# A nanobody against an aminopeptidase N C-terminal domain protein

The target was an aminopeptidase N C-terminal domain-containing protein from Gammaproteobacteria, and the sequence used may be just one domain of it.

Target sequence: YSDEELAFLIQHETNGFNQWQATQTLLERILLEDNSADTYIQAIQSTLPELVGSDPLLASRLFDVPTEGYLGSRIDQNYAPADIHVKREALLNRLAQELGSFWKDT

The site combined helical surface, around target residues 30–33 and 83–98, with loops at 34–36 and 75–82. The binder was a 115-residue nanobody, numbered sequentially like the target rather than by an antibody scheme.

Starting binder: QVQLVESGGGLVQAGGSLRLSCAASGFIVSDHTMYWYRQAPGKEREWVAAIINFGITAEYADSVKGRFTISRDNAKNTVYLQMNSLKPEDTAVYYCYVRIRRMYWGQGTQVTVSA

Co-folded model of the target and the binder:
Amino acid sequence: YSDEELAFLIQHETNGFNQWQATQTLLERILLEDNSADTYIQAIQSTLPELVGSDPLLASRLFDVPTEGYLGSRIDQNYAPADIHVKREALLNRLAQELGSFWKDT
Amino acid sequence: QVQLVESGGGLVQAGGSLRLSCAASGFIVSDHTMYWYRQAPGKEREWVAAIINFGITAEYADSVKGRFTISRDNAKNTVYLQMNSLKPEDTAVYYCYVRIRRMYWGQGTQVTVSA
Repeated sequence: YSDEELAFLIQHETNGFNQWQATQTLLERILLEDNSADTYIQAIQSTLPELVGSDPLLASRLFDVPTEGYLGSRIDQNYAPADIHVKREALLNRLAQELGSFWKDT
Repeated sequence: QVQLVESGGGLVQAGGSLRLSCAASGFIVSDHTMYWYRQAPGKEREWVAAIINFGITAEYADSVKGRFTISRDNAKNTVYLQMNSLKPEDTAVYYCYVRIRRMYWGQGTQVTVSA
């Protein structure tokens, strides 16, 4: 699936596991393949207001960023010591800035 | 073919400034997170700074925050590290790094800060 197709699944899929899986695929591409975070963030922002009211546990899981250990296991080759860590921390900081109002509401 | 070529190293007195350049070829620097690392003699290579391809932010190791600035010039396909208020502890070989499925390192440029 393209990033746009995965974003469509996040916004319109009724199965929470499929929504979760689409978020994890996008997050993995952002952190391992240098894809833009914009598609993921826009999809989450469009979905969260309704989902926070109807299924707050699922809402919180949609922005769970994969662990560094999981991400490291997905790379077939060696990587530099700070490679994954620095990107993951930068993404977490951006999510806090862009989505922080929803965290206060949840 | 991915290549990274660092330049701009040299000898400078403590408190001085240097600007390092990393000229890239074989890919577009704005498409990727670009990193600076350094290695002092007898020490492990350590991360210094990154310019993140998502969110347009820069990240720094605690030891260089407020003194170093990473930037890029997309027209020149080049990443920079502006190093101000240099200390003897900043003495190292500085490397440009990118991962595009595999690791790519430049040859390094020596920075020596005298007391």

Every structure and outcome here is a model's prediction, untested by experiment. Each round mutated the running best and was compared with it.

## CDR2 and the neighbouring loops

Round 1 changed Ile52 to Tyr, and the computed result was much weaker binding. Ile52, in CDR2, had rested against the target's Ala90. The variant could not be placed reliably, perhaps because a large ring did not fit so close to the helix.

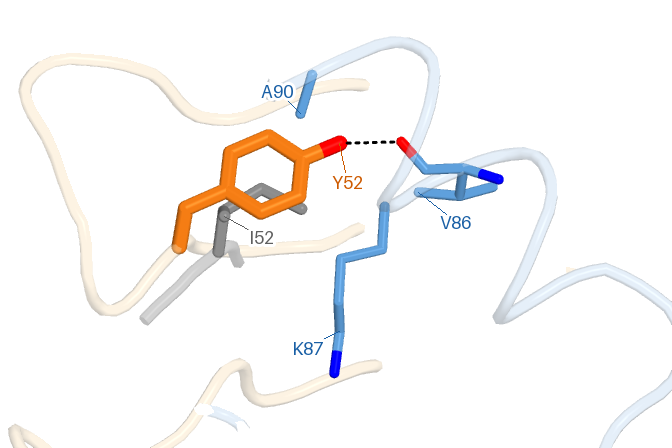
Ile52 to Tyr near target Val86, Lys87 and Ala90, with the old side chain gray, the new one orange and target residues blue. Each close-up shows one of several predicted models, with close polar atoms joined by dashes; the text goes by what most predictions agree on, which may be fewer bonds.

Round 2 combined Tyr35 to Ser, Glu59 to Arg and Arg101 to Leu, leaving a far weaker predicted binder. Tyr35, in CDR1, had hydrogen-bonded to the target's Asp83, Glu59 had touched target Val86, and Arg101 had only grazed the surface. No dependable pose emerged. Serine was probably too short to replace tyrosine, although any of the mutations could have contributed.

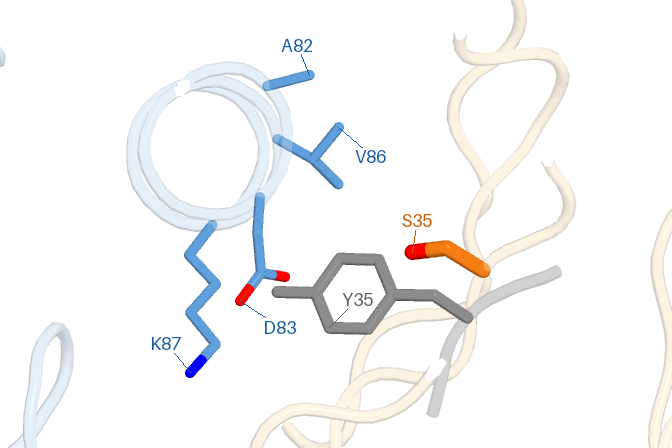
Tyr35 to Ser beside target Asp83, Val86 and Lys87.

With Asn53 to Glu, Phe54 to Met and Arg101 to Gln in round 3, the modelled complex was much less stable. Asn53 had bonded to the backbone of target Asp34, while Phe54 had nestled among target Ile30, Ala37, Ala90 and Leu91. The new pose was uncertain, but putting an acid beside Asp34 and removing a ring from a hydrophobic patch were both plausible costs.

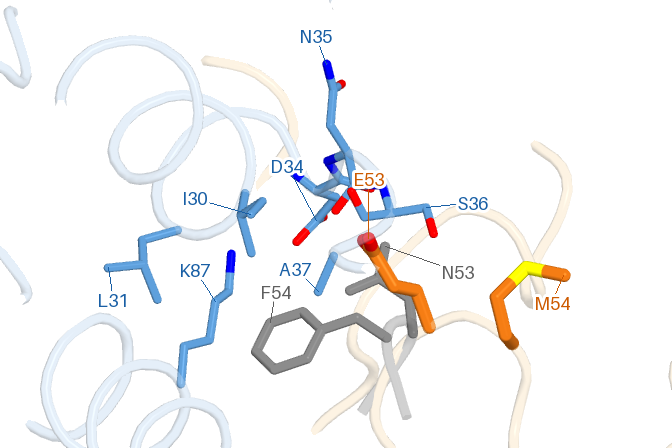
Phe54 to Met and Asn53 to Glu, overlaid on the earlier pose, near target Ile30, Leu31 and Asp34.

## CDR3 and the Asn78 loop

For Met103 to Gln, round 4 computed tighter binding. Methionine had simply lain against the target's Asn78 and Tyr79. Glutamine kept the Tyr79 contact and hydrogen-bonded to the Asn78 backbone, suggesting that an amide suited this loop. The binder's Arg99 also gained a bond to the backbone of target Leu31. Gln103 was carried forward.

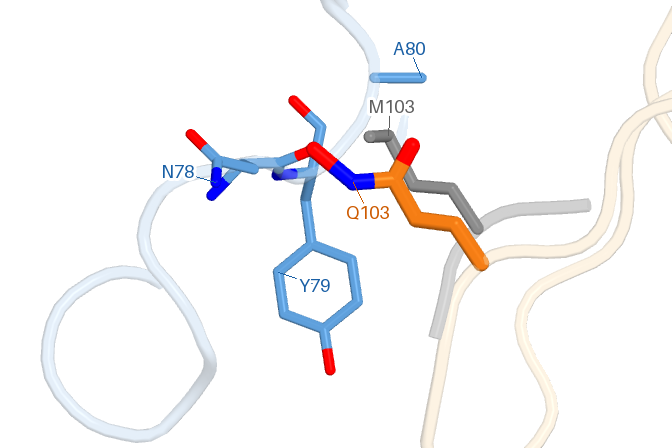
Met103 to Gln beside target Asn78, Tyr79 and Ala80.

## CDR1 and CDR2 around Asp34

Round 5 paired Ile28 to Thr with Gly55 to Ala and yielded a stronger predicted binder. Position 28 made no steady contact before or after, and position 55 merely went from brushing target Arg94 to brushing Ala90. Nearby, the binder's Thr33 gained a hydrogen bond to target Asp34 and the Phe54 backbone gained one to Arg94, although a few contacts lapsed, including Arg99's new bond. The benefit may have come indirectly from loop shape. Both mutations were kept.

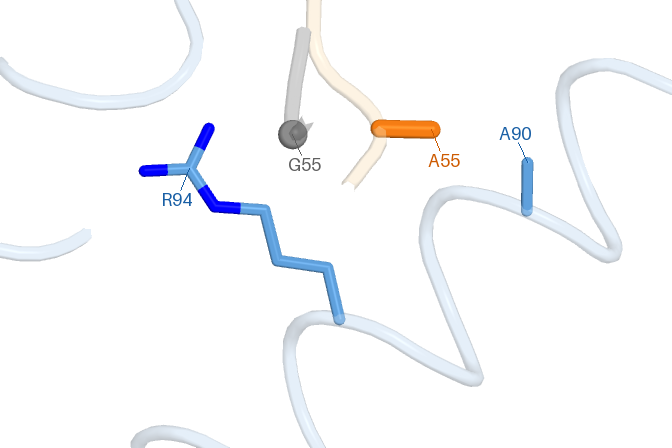
Gly55 to Ala near target Ala90 and Arg94.

Once the binder acquired Thr33 to Val, Phe54 to Ile and Arg99 to Asn in round 6, the predicted complex was far less stable. Valine lacked the hydroxyl that had bonded to target Asp34. Isoleucine still met target Ile30 and Leu91 but no longer reached Lys87 or Ala90. Asparagine replaced a salt bridge to target Asp83 with a hydrogen bond and lost the bond to Leu32's backbone. These costs could not be separated.

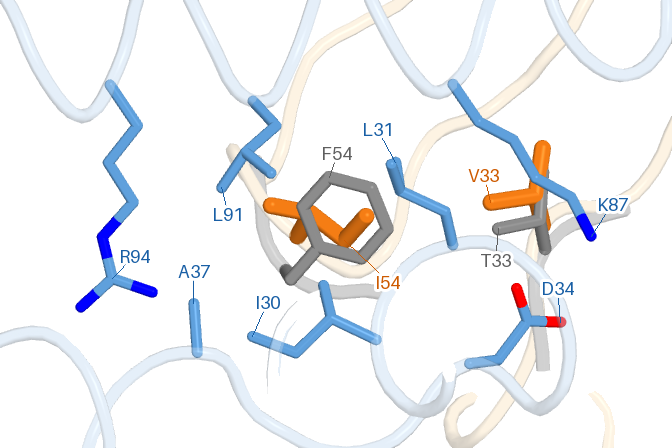
Phe54 to Ile and Thr33 to Val near target Ile30, Asp34, Lys87 and Leu91.

## The surface around Asp83

Round 7 introduced Thr33 to Val, Ala50 to Leu and Tyr97 to Phe, and computed binding fell sharply. Thr33 had bonded to target Asp34, and Tyr97, in CDR3, to Asp83 and the Ala80 backbone. Ala50 had only skimmed target Val86. With no trustworthy pose, missing hydroxyls and crowding by leucine both remained possible explanations.

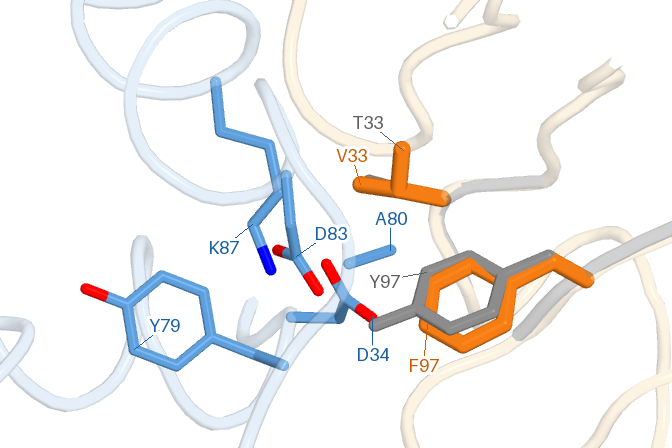
Tyr97 to Phe and Thr33 to Val, overlaid on the earlier pose, near target Asp34, Ala80 and Asp83.

Tyr35 to Gln and Tyr97 to Arg, in round 8, left a much weaker predicted binder. Glutamine still hydrogen-bonded to target Asp83, and arginine formed a salt bridge with it. However, the rings' close contacts disappeared, as did their bonds to the backbone of target Asp83 and Ala80. Pairing with the acid was apparently no substitute for the tyrosines' overall fit.

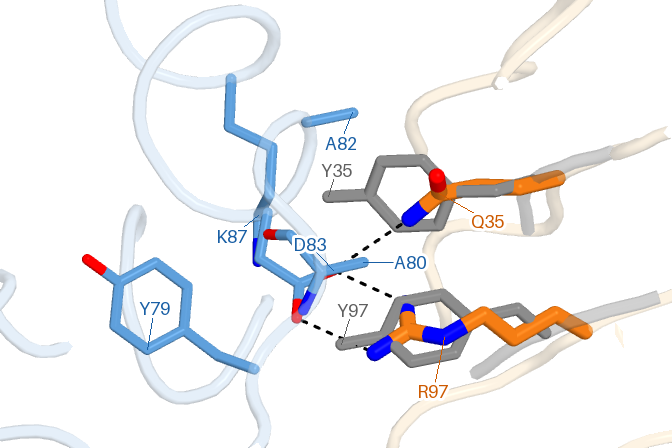
Tyr97 to Arg and Tyr35 to Gln around target Ala80, Asp83 and Lys87.

With only Tyr35 to Phe, in round 9, the modelled complex was less stable. The ring still lay against target Asp83 and Lys87, but its hydrogen bonds to Asp83 were gone. The binder's His32 also lost its bond to target Asp34, and Tyr37 its hold on Pro81. Because this mutation removed just the hydroxyl, it was the clearest evidence that the group mattered.

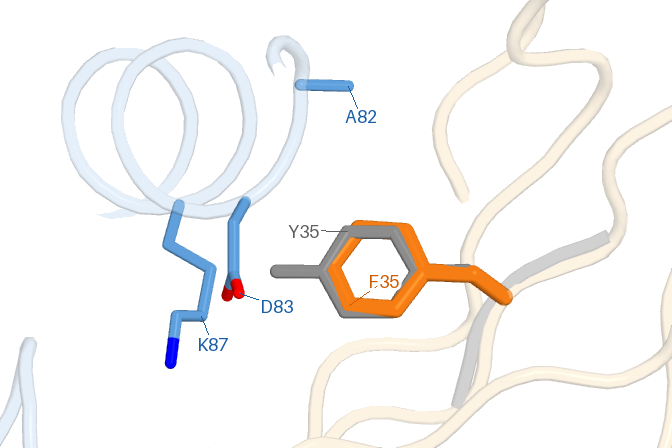
Tyr35 to Phe beside target Ala82, Asp83 and Lys87.

For Tyr35 to Lys with Tyr97 to Asn, round 10 computed far weaker binding. Both rings that had bonded to target Asp83 were removed, and the model found no convincing placement. Lysine offered a complementary charge, but presumably could not reproduce tyrosine's shape.

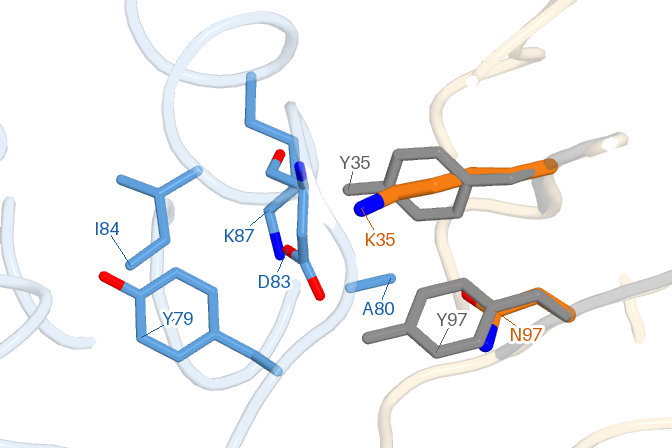
Tyr35 to Lys and Tyr97 to Asn, overlaid on the earlier pose, near target Ala80, Asp83 and Lys87.

Round 11 joined Thr33 to Asp with Tyr97 to Asn, making the predicted binder much weaker. The pose was again unresolved. Aspartate may have repelled target Asp34, threonine's former partner, while asparagine was probably too small to bridge target Ala80 and Asp83 as tyrosine had.

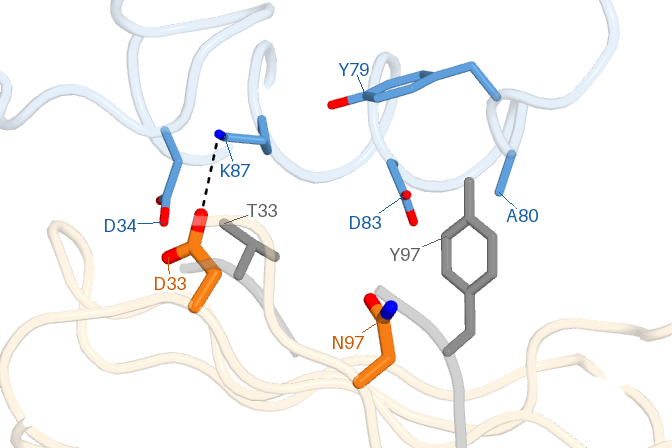
Thr33 to Asp and Tyr97 to Asn near target Asp34, Ala80 and Asp83.

## The Ile30 patch and the Val86 helix

Given His32 to Arg, Phe54 to Trp and Ile56 to Leu in round 12, the modelled complex became more stable. Arginine exchanged histidine's bond to target Asp34 for one to the Glu33 backbone. Tryptophan kept phenylalanine's contacts, extended to target Leu31 and Asp34, and added hydrogen bonds to Asp34 and the Ile30 backbone. Leucine lay against target Arg94 and Gln97, as isoleucine had. No mutation could be credited alone, and all three entered the running best.

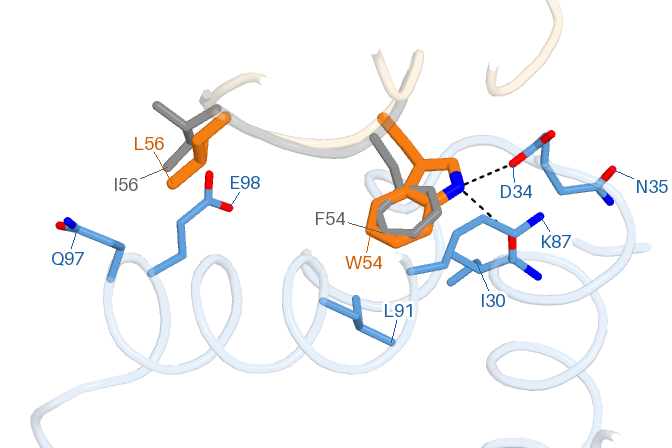
Phe54 to Trp and Ile56 to Leu near target Ile30, Asp34, Leu91 and Gln97.

Round 13 tried Glu59 to Phe, and computed binding was much weaker. Phenylalanine touched target Val86 and Ala90 just as glutamate had, so the local contacts did not explain the drop. Elsewhere, the binder's Trp54 lost its Ile30 bond and Leu31 contact on the target, hinting at a shifted fit.

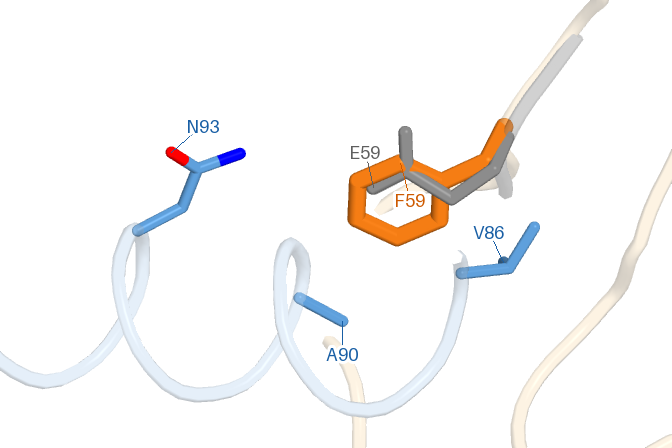
Glu59 to Phe beside target Val86, Ala90 and Asn93.

Asp31 to Asn with Tyr35 to Arg, in round 14, left a far weaker predicted binder. Asp31 had scarcely met target Asp34, whereas Tyr35 had been bonded to Asp83. No reliable pose was found. Losing the tyrosine seemed the likelier cause, and arginine may also have been unwelcome beside target Lys87.

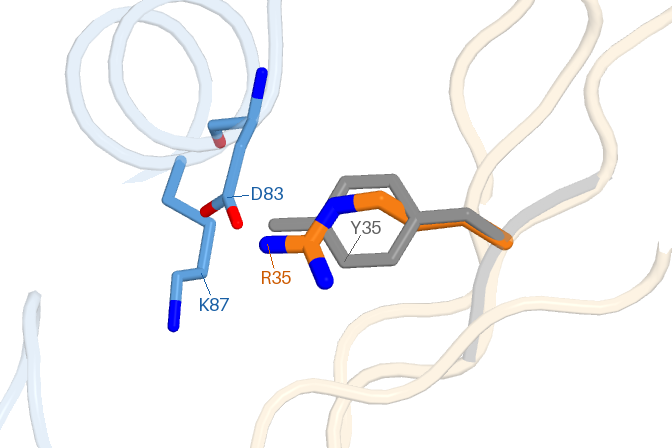
Tyr35 to Arg, overlaid on the earlier pose, near target Asp83 and Lys87.

After Trp54 to Phe and Gln103 to Met in round 15, the predicted complex was about as stable as before. Phenylalanine gave up tryptophan's side-chain hydrogen bonds but still occupied the target's Ile30, Leu31 and Leu91 patch. Methionine touched target Asn78 and Tyr79, as glutamine did in this design. Neither Trp54 nor Gln103 therefore seemed essential here, though opposing effects could have cancelled. The running best kept both.

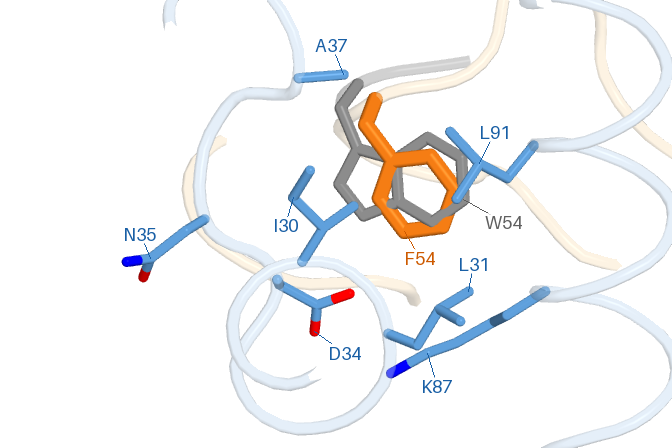
Trp54 to Phe near target Ile30, Leu31, Lys87 and Leu91.

For Glu59 to Asp, round 16 computed much weaker binding. The shorter acid lost target Ala90 and hardly reached Val86. The binder's Tyr37 also let go of target Pro81, and Trp54 lost its bond to Asp34. Since aspartate kept the charge and phenylalanine had kept the contacts, this position seemed to need glutamate's particular combination of reach, shape and polarity.

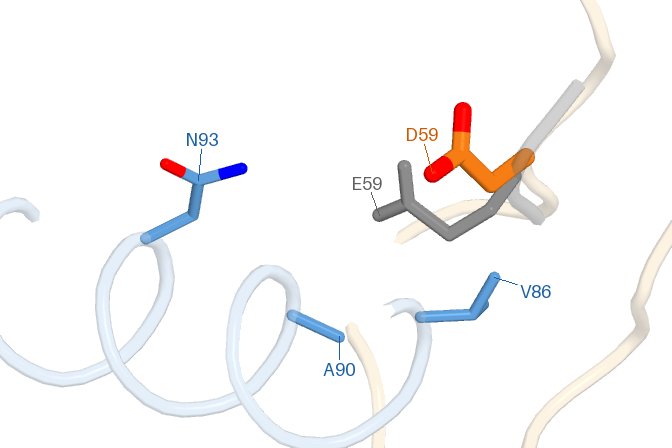
Glu59 to Asp beside target Val86, Ala90 and Asn93.

## What this target wants from a binder

The best design overall came from round 12. It carried Ile28 to Thr, His32 to Arg, Phe54 to Trp, Gly55 to Ala, Ile56 to Leu and Met103 to Gln. It was predicted to bind far better than the start, with a confidently modelled interface.

Final binder: QVQLVESGGGLVQAGGSLRLSCAASGFTVSDRTMYWYRQAPGKEREWVAAIINWALTAEYADSVKGRFTISRDNAKNTVYLQMNSLKPEDTAVYYCYVRIRRQYWGQGTQVTVSA

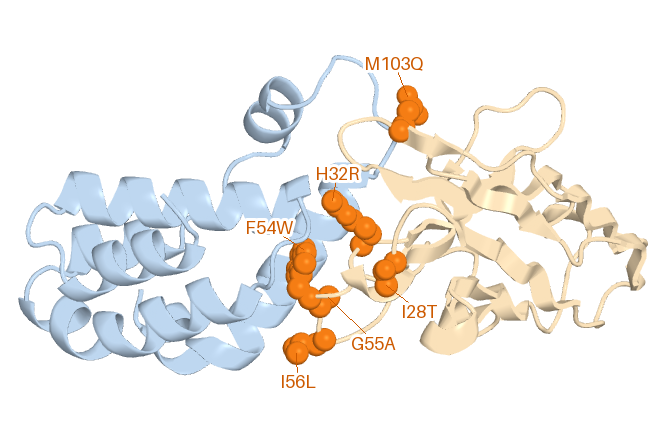
The whole final complex, with the target pale blue, the binder pale orange and side chains that differ from the start as orange spheres.

The predictions favored surrounding target Asp83 with the binder's Tyr35, Tyr97 and Arg99, which supplied rings, hydroxyls and a salt bridge. The evidence was firmest for Tyr35, since the other two were never changed alone. Framework residues Tyr37, Trp47 and Trp105 supported this region in the model but were not varied.

The predictions also favored an aromatic at binder position 54, either Phe or Trp, against target Ile30, Leu31 and Leu91, with the small polar Thr33 and Asn53 facing target Asp34. Along the helix, they favored keeping Ile52 and Glu59. Gln103 helped when introduced, although Met was later tolerated.

The clearest changes to avoid were tyrosine at 52, phenylalanine or aspartate at 59, and loss of the hydroxyl at 35. Combined mutations further argued against acids facing target Asp34 and against trading the binder's tyrosines for positive charge.